Biochemist: An aspartate sits beside a glutamate on a helix of our target, the sulfurtransferase-like selenium metabolism protein YedF from Actinomycetota. A nanobody is modelled against that patch.

The target sequence is: MGKVVFICTDKIGQGDEELGRKLIGSFLYSLARTEPKPEAVLFMNAGVRLACEGSPALDDLRLLAEDGVAIKSCGTCLDYHALKDKLAIGEVGNMNDTAATFMAASDVVTIA

The starting nanobody is: QLQLVESGGGLVQPGGSLRLSCEASGFTSPLRRVYWYRQAPGKQRELVAFIRSGGGTGYADSVKGRFTISRDNAKNTVYLQMNSLRPEDTAIYYCVTLRYERRTLEPYWGKGTPVTVSS

The predicted pose of the binder on its target:
């Protein structure tokens, strides 16, 4: 298996929150338009918001999916944030499959 | 209307070559990932090759070293160069792309182009 991108935040890093949100958007924009591509993008915790209705990242995530990148969001996280019915792209993932994916991946790029 | 049209199939002797084309029309942007599948009579469809928007490729083990997938984004066209053809490559070959429709990723299939490898 190739690389997996793991995103557990809707804003990169500590510090200015508005800048952090702009940076995660910029990252996804670039990821959709450059090579190489990851095999999957996995969302957990606050990161699941990026795959939900209202997210500015939806167009870029759609481009990634159309290029064969799997998009998955943590089901427990969606439930906790009351977003299960608002998932706009990708599939609901579970922790067993996610753990297997991490251990099978050649590299896991973590954005926190 | 979104269409994928395959061409370039035909009858060829073992060891010969064919170049298949998959031309897209009605799409407002270049194709992203494109797959070639094939289906022999009485068998299930199988993946042959794929190419991503930026040129990354993958191949089934049965065709590695013999087939090459490529793309011309200016023409919105994907090619499959098939060399060293064998009778077991006889099949209908389809190109397929994915588009996000509403909330689901939907496959769009071409009509297929037949390839027969026979003496």
């Amino acid at each position: 298996m190739g690389k997996v991108v793991f995103i557990c935040t809707d804003k990169i890093g500590q510090g200015d929150e508005e800048l952090g949100r702009k940076l995660i958007g910029s990252f996804l924009y670039s990821l959709a338009r450059t090579e190489p591509k990851p095999e999957a993008v996995l969302f957990m915790n606050a990161g699941v918001r990026l795959a939900c209705e209202g997210s500015p990242a939806l167009d870029d995530l759609r481009l990634l999916a159309e290029d064969g990148v799997a998009i998955k969001s943590c089901g427990t996280c969606l439930d906790y944030h009351a977003l299960k019915d608002k998932l706009a792209i990708g599939e609901v993932g579970n922790m067993n499959d996610t753990a297997a994916t991490f251990m099978a991946a050649s590299d896991v790029v973590t954005i926190a | 209307q979104l269409q994928l049209v395959e061409s370039g199939g035909g009858l060829v002797q073992p060891g010969g070559s064919l170049r298949l084309s998959c031309e897209a029309s009605g799409f407002t942007s270049p194709l992203r990932r494109v797959y070639w599948y094939r289906q022999a009579p009485g068998k299930q469809r199988e993946l042959v090759a794929f190419i991503r928007s930026g040129g990354g490729t993958g191949y089934a083990d049965s065709v590695k070293g013999r087939f090459t997938i490529s793309r011309d984004n200016a023409k919105n066209t994907v090619y499959l160069q098939m060399n060293s053809l064998r009778p077991e490559d006889t099949a209908i070959y389809y190109c397929v792309t994915l588009r996000y429709e509403r909330r689901t990723l939907e496959p769009y299939w071409g009509k297929g182009t037949p390839v027969t490898v026979s003496s």

How should I read the mutations?

Structural biologist: Structures and outcomes alike are computed rather than measured, with each mutation's effect inferred from the predicted interface. All mutations are in the nanobody, numbered sequentially along its chain. Each trial starts from the best design so far, the reference.

Biochemist: Tighter or looser binding after p.Arg103Glu with p.Leu105Trp, in CDR3?

Structural biologist: Far looser, as predicted. Arg103 forms a salt bridge with target Glu53 and a hydrogen bond to the Leu87 backbone, while Leu105 rests against target Ala65 and Glu66. The variant cannot be placed reliably. Charge repulsion or excess bulk could be responsible.

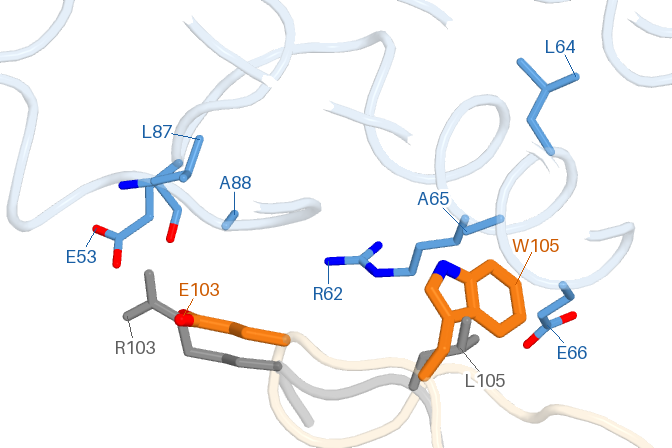
Mutations p.Arg103Glu and p.Leu105Trp are laid onto the earlier pose, with old side chains gray, new ones orange and target residues, including Glu53, Ala65 and Glu66, blue. Throughout, dashed lines are the polar contacts of just the one model drawn; the text counts only contacts that most of the models share.

Biochemist: Does p.Arg32Asn, in CDR1, make the nanobody less effective at binding?

Structural biologist: Yes, less effective in the prediction. Arg32 pairs with target Asp67 and hydrogen-bonds to the target backbone at Ala32 and Leu63, though it lies near the positive Lys37. Short, neutral asparagine cannot keep the salt bridge, and its pose is uncertain.

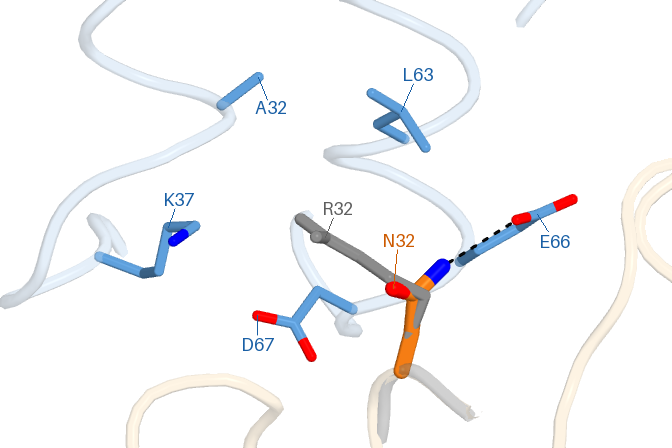
Mutation p.Arg32Asn appears with target Ala32, Lys37, Leu63 and Asp67.

Biochemist: Is the CDR3 variant p.Leu98Gln a stronger binder than the reference?

Structural biologist: Yes, predicted stronger, and it becomes the reference. Leucine grazes target Ala65 and Glu66, glutamine only Glu66. A polar group may suit that acidic neighbour, but such faint contacts explain little.

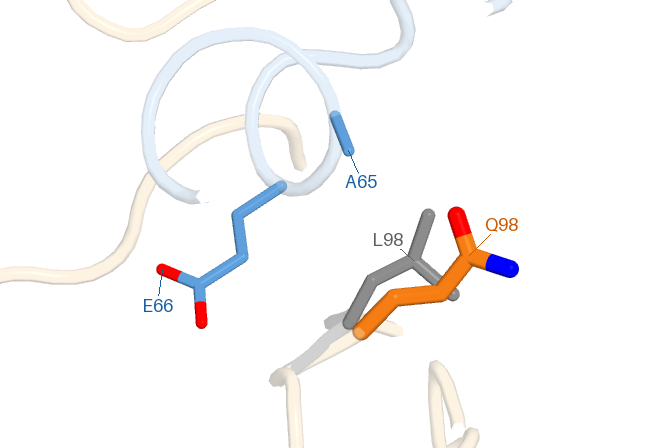
Mutation p.Leu98Gln appears with target Ala65 and Glu66.

Biochemist: Does p.Gly54Lys in CDR2, together with p.Leu105Val, help or hurt?

Structural biologist: It hurts predicted binding badly. Gly54 skims target Glu35, and Leu105 covers target Ala65 and Glu66. No dependable pose emerges, so I cannot separate lysine's added bulk from valine's shorter reach.

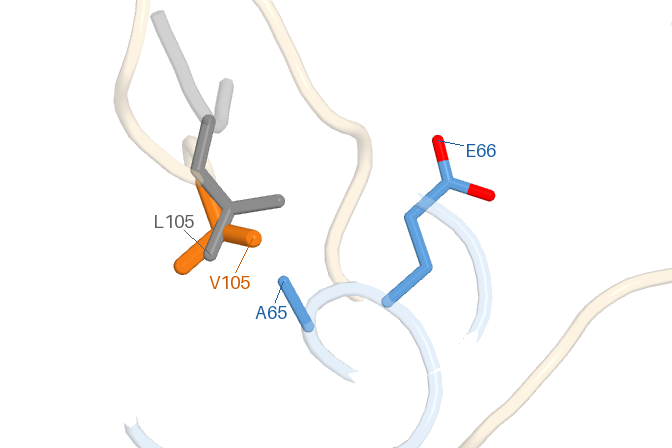
Mutation p.Leu105Val appears with target Ala65 and Glu66.

Biochemist: Tighter or looser after p.Tyr100His with p.Arg103Gly?

Structural biologist: Far looser, by the computation. In CDR3, Tyr100 lies against target Arg62, Ala65 and Ile89 and hydrogen-bonds to the Gly90 backbone. Histidine offers a smaller ring, and glycine cannot pair with target Glu53. Either change might explain why the variant finds no convincing position.

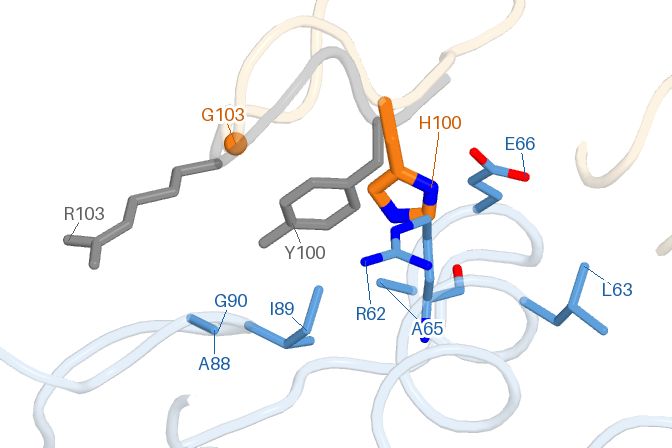
Mutations p.Tyr100His and p.Arg103Gly are laid onto the earlier pose beside target Arg62, Ala65, Ile89 and Gly90.

Biochemist: Does p.Arg33Ala, in CDR1, render the binder less effective?

Structural biologist: No, it is predicted to be far more effective, and becomes the reference. Alanine keeps this position's backbone hydrogen bonds to target Glu66 and Asp67 and still sits against Asp67, giving up arginine's contacts with target Gly68. I infer that the backbone does the work and a small side chain lets it settle.

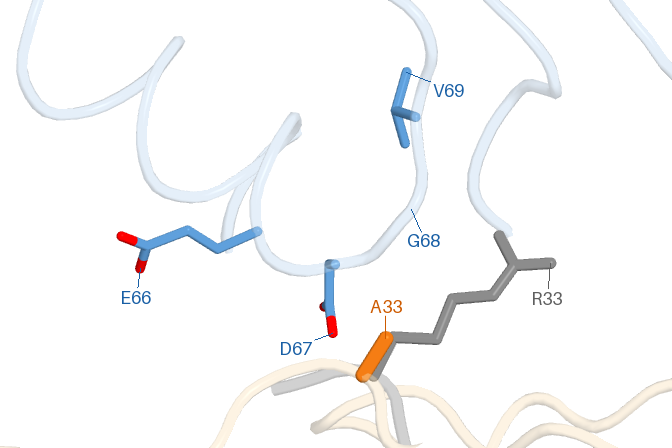
Mutation p.Arg33Ala appears with target Glu66, Asp67 and Gly68.

Biochemist: Is the variant with p.Ala33Arg and p.Val34Ala stronger than the reference?

Structural biologist: No, much weaker as modelled. Binder position 33 keeps its backbone bonds, neither residue at 34 steadily touches the target, and binder Gln98 gains packing against target Glu66. These contacts do not account for the drop.

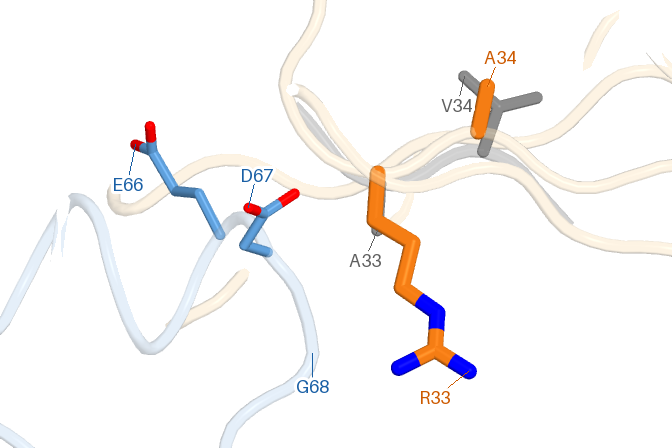
Mutations p.Ala33Arg and p.Val34Ala appear with target Glu66, Asp67 and Gly68.

Biochemist: Does p.Arg32Gly with p.Gly54Arg help or hurt?

Structural biologist: It helps predicted binding, and both mutations join the reference. Gly32 merely brushes target Glu66 and Asp67, losing arginine's salt bridge and hydrogen bonds but also its charge near target Lys37. Binder position 54, previously marginal, now leans on the target's Arg33 and hydrogen-bonds to its backbone, despite their like charges. Neither mutation can take sole credit.

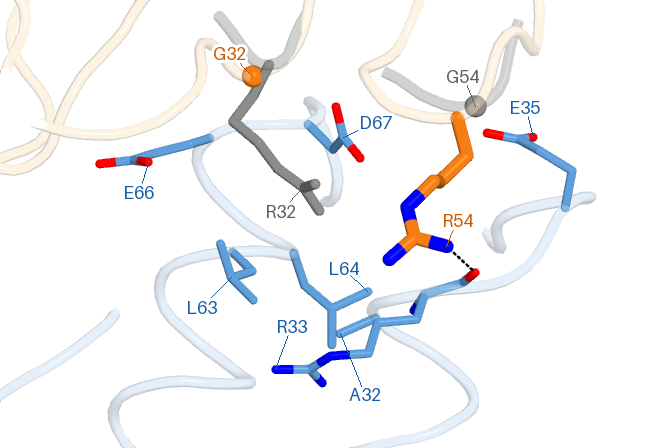
Mutations p.Arg32Gly and p.Gly54Arg appear with target Arg33, Glu35, Glu66 and Asp67.

Biochemist: Tighter or looser after p.Ala33Arg alone?

Structural biologist: Far looser in the prediction. Arginine adds a hydrogen bond to the target's Asp67 backbone and contact with Gly68, but binder Arg54 loses its bond to target Arg33. Bulk here may disturb how the neighbouring loop sits.

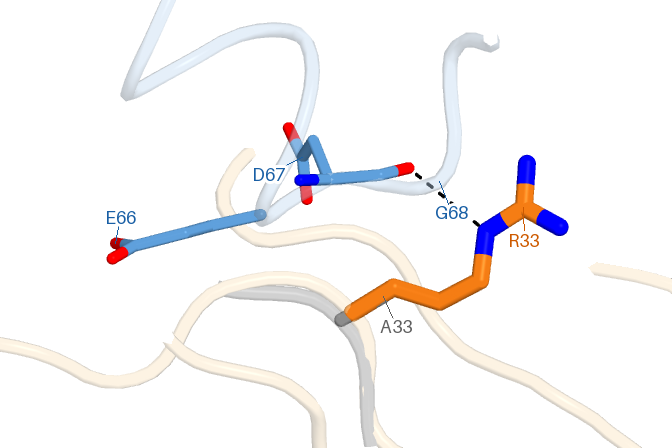
Mutation p.Ala33Arg appears with target Glu66, Asp67 and Gly68.

Biochemist: Does p.Tyr100Glu make the binder less effective?

Structural biologist: Yes, computed binding is far poorer. Tyrosine's ring spans target Arg62, Ala65 and Ile89, whereas the glutamate variant has no trustworthy pose. A carboxylate probably suits this partly nonpolar surface badly, even with an arginine nearby.

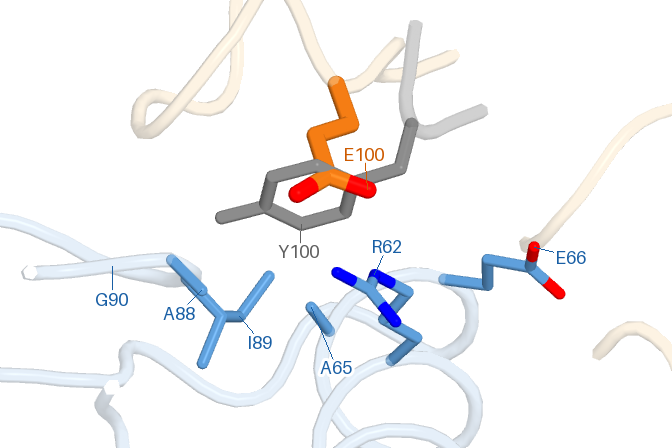
Mutation p.Tyr100Glu appears with target Arg62, Ala65, Ile89 and Gly90.

Biochemist: Is the p.Tyr100Asn variant a stronger binder?

Structural biologist: No, predicted to be much weaker, again with uncertain placement. Asparagine is neutral, so charge alone cannot explain both results. The likelier common loss is tyrosine's broad ring and its reach to target Gly90.

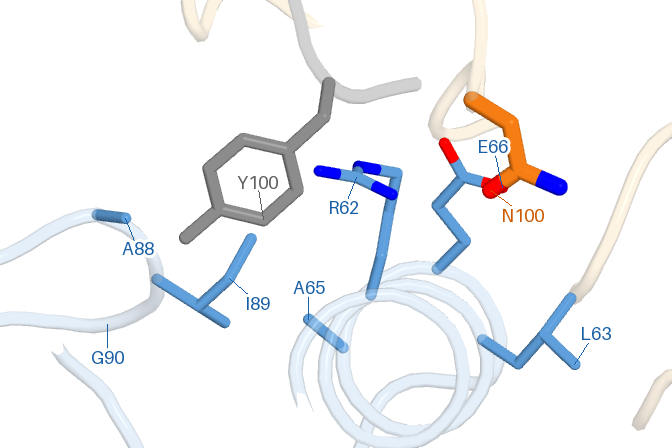
Mutation p.Tyr100Asn is laid onto the earlier pose beside target Arg62, Ala65, Ile89 and Gly90.

Biochemist: Does p.Arg102Ser, in CDR3, help or hurt?

Structural biologist: Neither, in the model, so the reference stands. Arg102 has no steady partner on the target, and serine only grazes target Ala88, so little seems to be at stake.

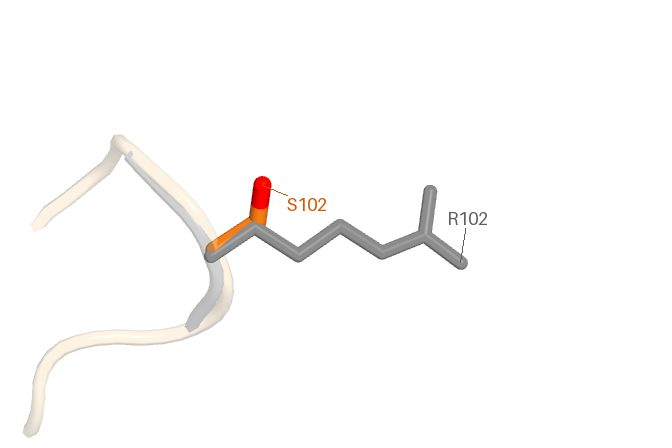
Mutation p.Arg102Ser appears with no target residue close enough to draw.

Biochemist: Tighter or looser after p.Gly56Thr, in CDR2?

Structural biologist: Looser, as computed. Glycine scarcely meets target Glu35, while threonine presses against it and forms a hydrogen bond. Binder Arg52 also gains a bond to the target's Asp67 backbone, and binder Arg54's charge is no longer near target Arg33. These apparent gains leave the result unexplained.

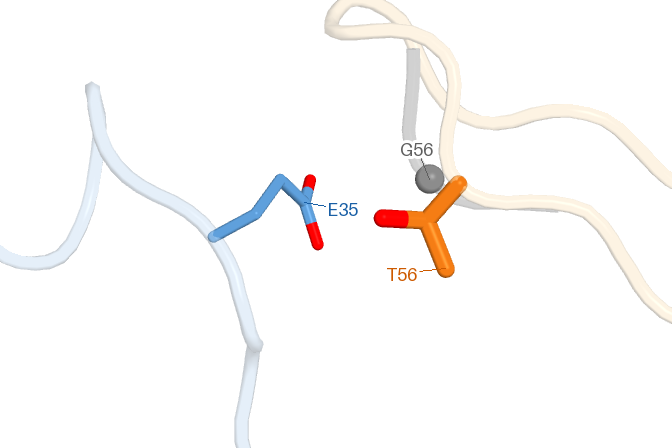
Mutation p.Gly56Thr appears with target Glu35.

Biochemist: Does p.Arg102Phe render the binder less effective?

Structural biologist: No, it is expected to be about equally effective, and is not kept. Like serine, phenylalanine just brushes target Ala88, where arginine has no lasting contact. The position appears peripheral.

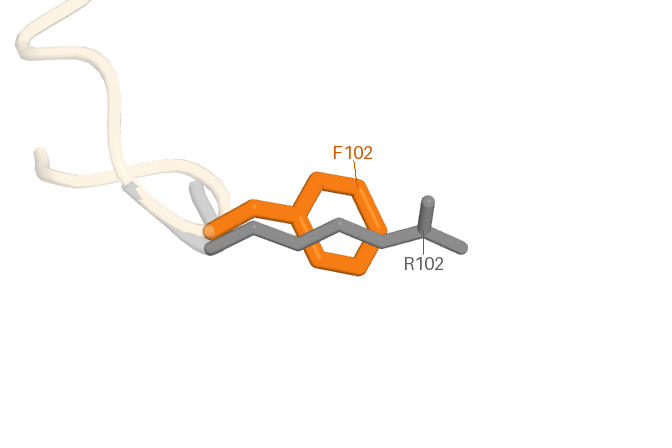
Mutation p.Arg102Phe appears with no target residue within drawing range.

Biochemist: Is the CDR1 variant with p.Ala33Asn and p.Tyr35His stronger than the reference?

Structural biologist: No, far weaker by prediction. Ala33 lies against target Asp67, and Tyr35 lightly touches target Asp67 and Gly68. The variant's pose is unreliable. Crowding at binder position 33 would fit the arginine results, but histidine may contribute.

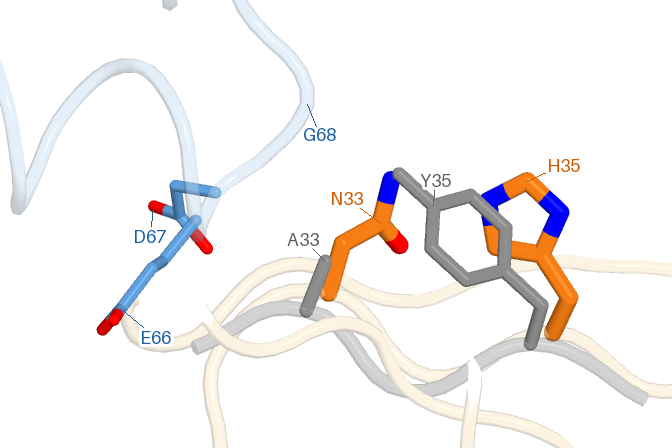
Mutations p.Ala33Asn and p.Tyr35His appear with target Glu66, Asp67 and Gly68.

Biochemist: Does p.Gln98Asn help or hurt?

Structural biologist: Neither, as predicted, so glutamine stays. It skims target Ala65 and Glu66, and asparagine skims only Glu66. Either amide seems acceptable at this edge.

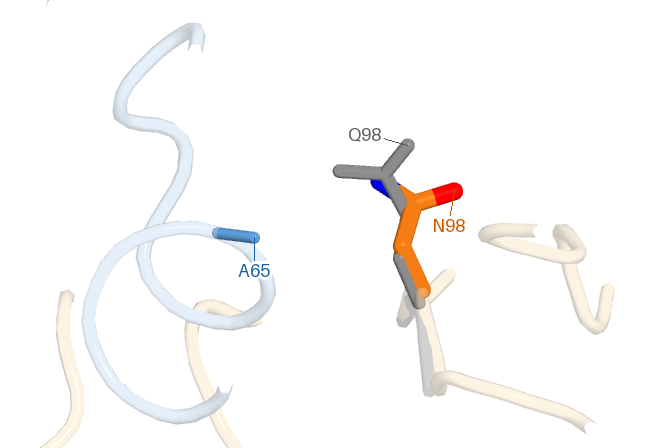
Mutation p.Gln98Asn appears with target Ala65.

Biochemist: Tighter or looser after p.Arg52Asp, in CDR2?

Structural biologist: Far looser in the model. Arg52 forms a salt bridge with target Glu35. Aspartate pairs with target Lys37 instead, but puts negative charge beside Glu35, and binder Arg54 loses its hydrogen bond to target Arg33. The new pairing apparently cannot compensate.

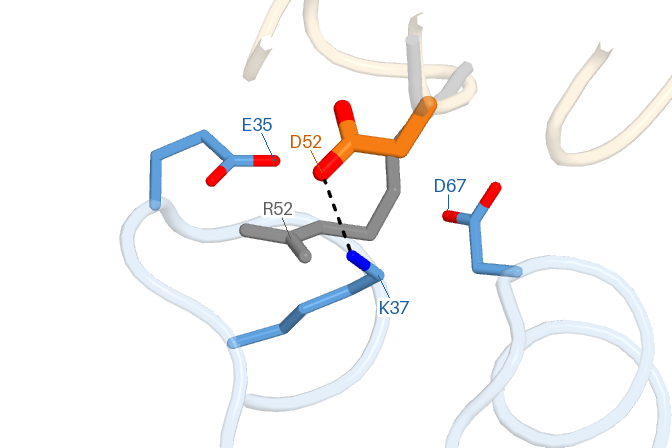
Mutation p.Arg52Asp appears with target Glu35, Lys37 and Asp67.

Biochemist: Does p.Gly56Lys make the binder less effective?

Structural biologist: Yes, predicted binding declines. Lysine makes fuller contact with target Glu35 than glycine does, but forms no salt bridge. Since threonine also loses, the loop may depend on glycine's small size or backbone freedom.

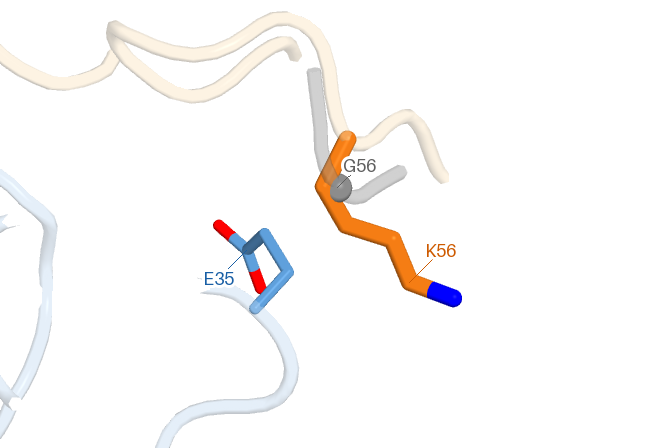
Mutation p.Gly56Lys appears with target Glu35.

Biochemist: Which design comes out best overall?

Structural biologist: The one carrying p.Arg32Gly, p.Arg33Ala, p.Gly54Arg and p.Leu98Gln. It is predicted to bind far better than the start, with a confidently modelled interface.

Its sequence is: QLQLVESGGGLVQPGGSLRLSCEASGFTSPLGAVYWYRQAPGKQRELVAFIRSRGGTGYADSVKGRFTISRDNAKNTVYLQMNSLRPEDTAIYYCVTQRYERRTLEPYWGKGTPVTVSS

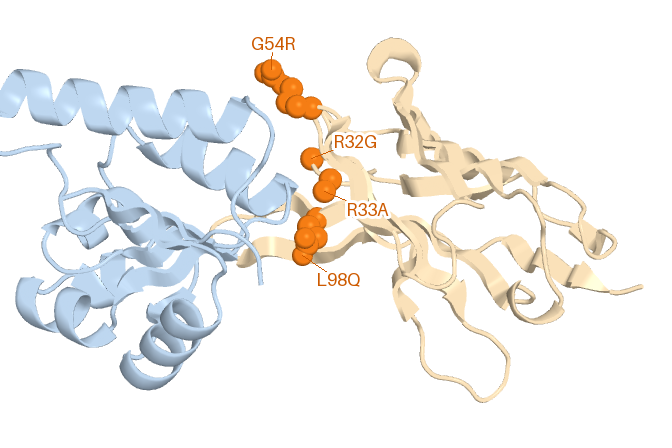
The whole final complex shows the target in pale blue and the binder in pale orange, with side chains that differ from the start as orange spheres.

Biochemist: So what does this target want from a binder?

Structural biologist: The predictions favor a small residue at binder position 33, its backbone bonded to target Glu66 and Asp67, and tyrosine at 100, lying across target Arg62, Ala65 and Ile89. They also favor arginine at 52 facing target Glu35, a polar amide at 98, and Gly32 with Arg54 as a pair.

Binder Ser53 hydrogen-bonds to target Asp67, Arg103 pairs with target Glu53, and Leu105 covers target Ala65 and Glu66, though none of these three is varied alone. Binder position 102 tolerates very different side chains.

The predictions argue against arginine at binder position 33, an acid at 52, replacing glycine at 56, and trading the ring at 100 for a smaller polar group. Extra contacts alone do not ensure better predicted binding.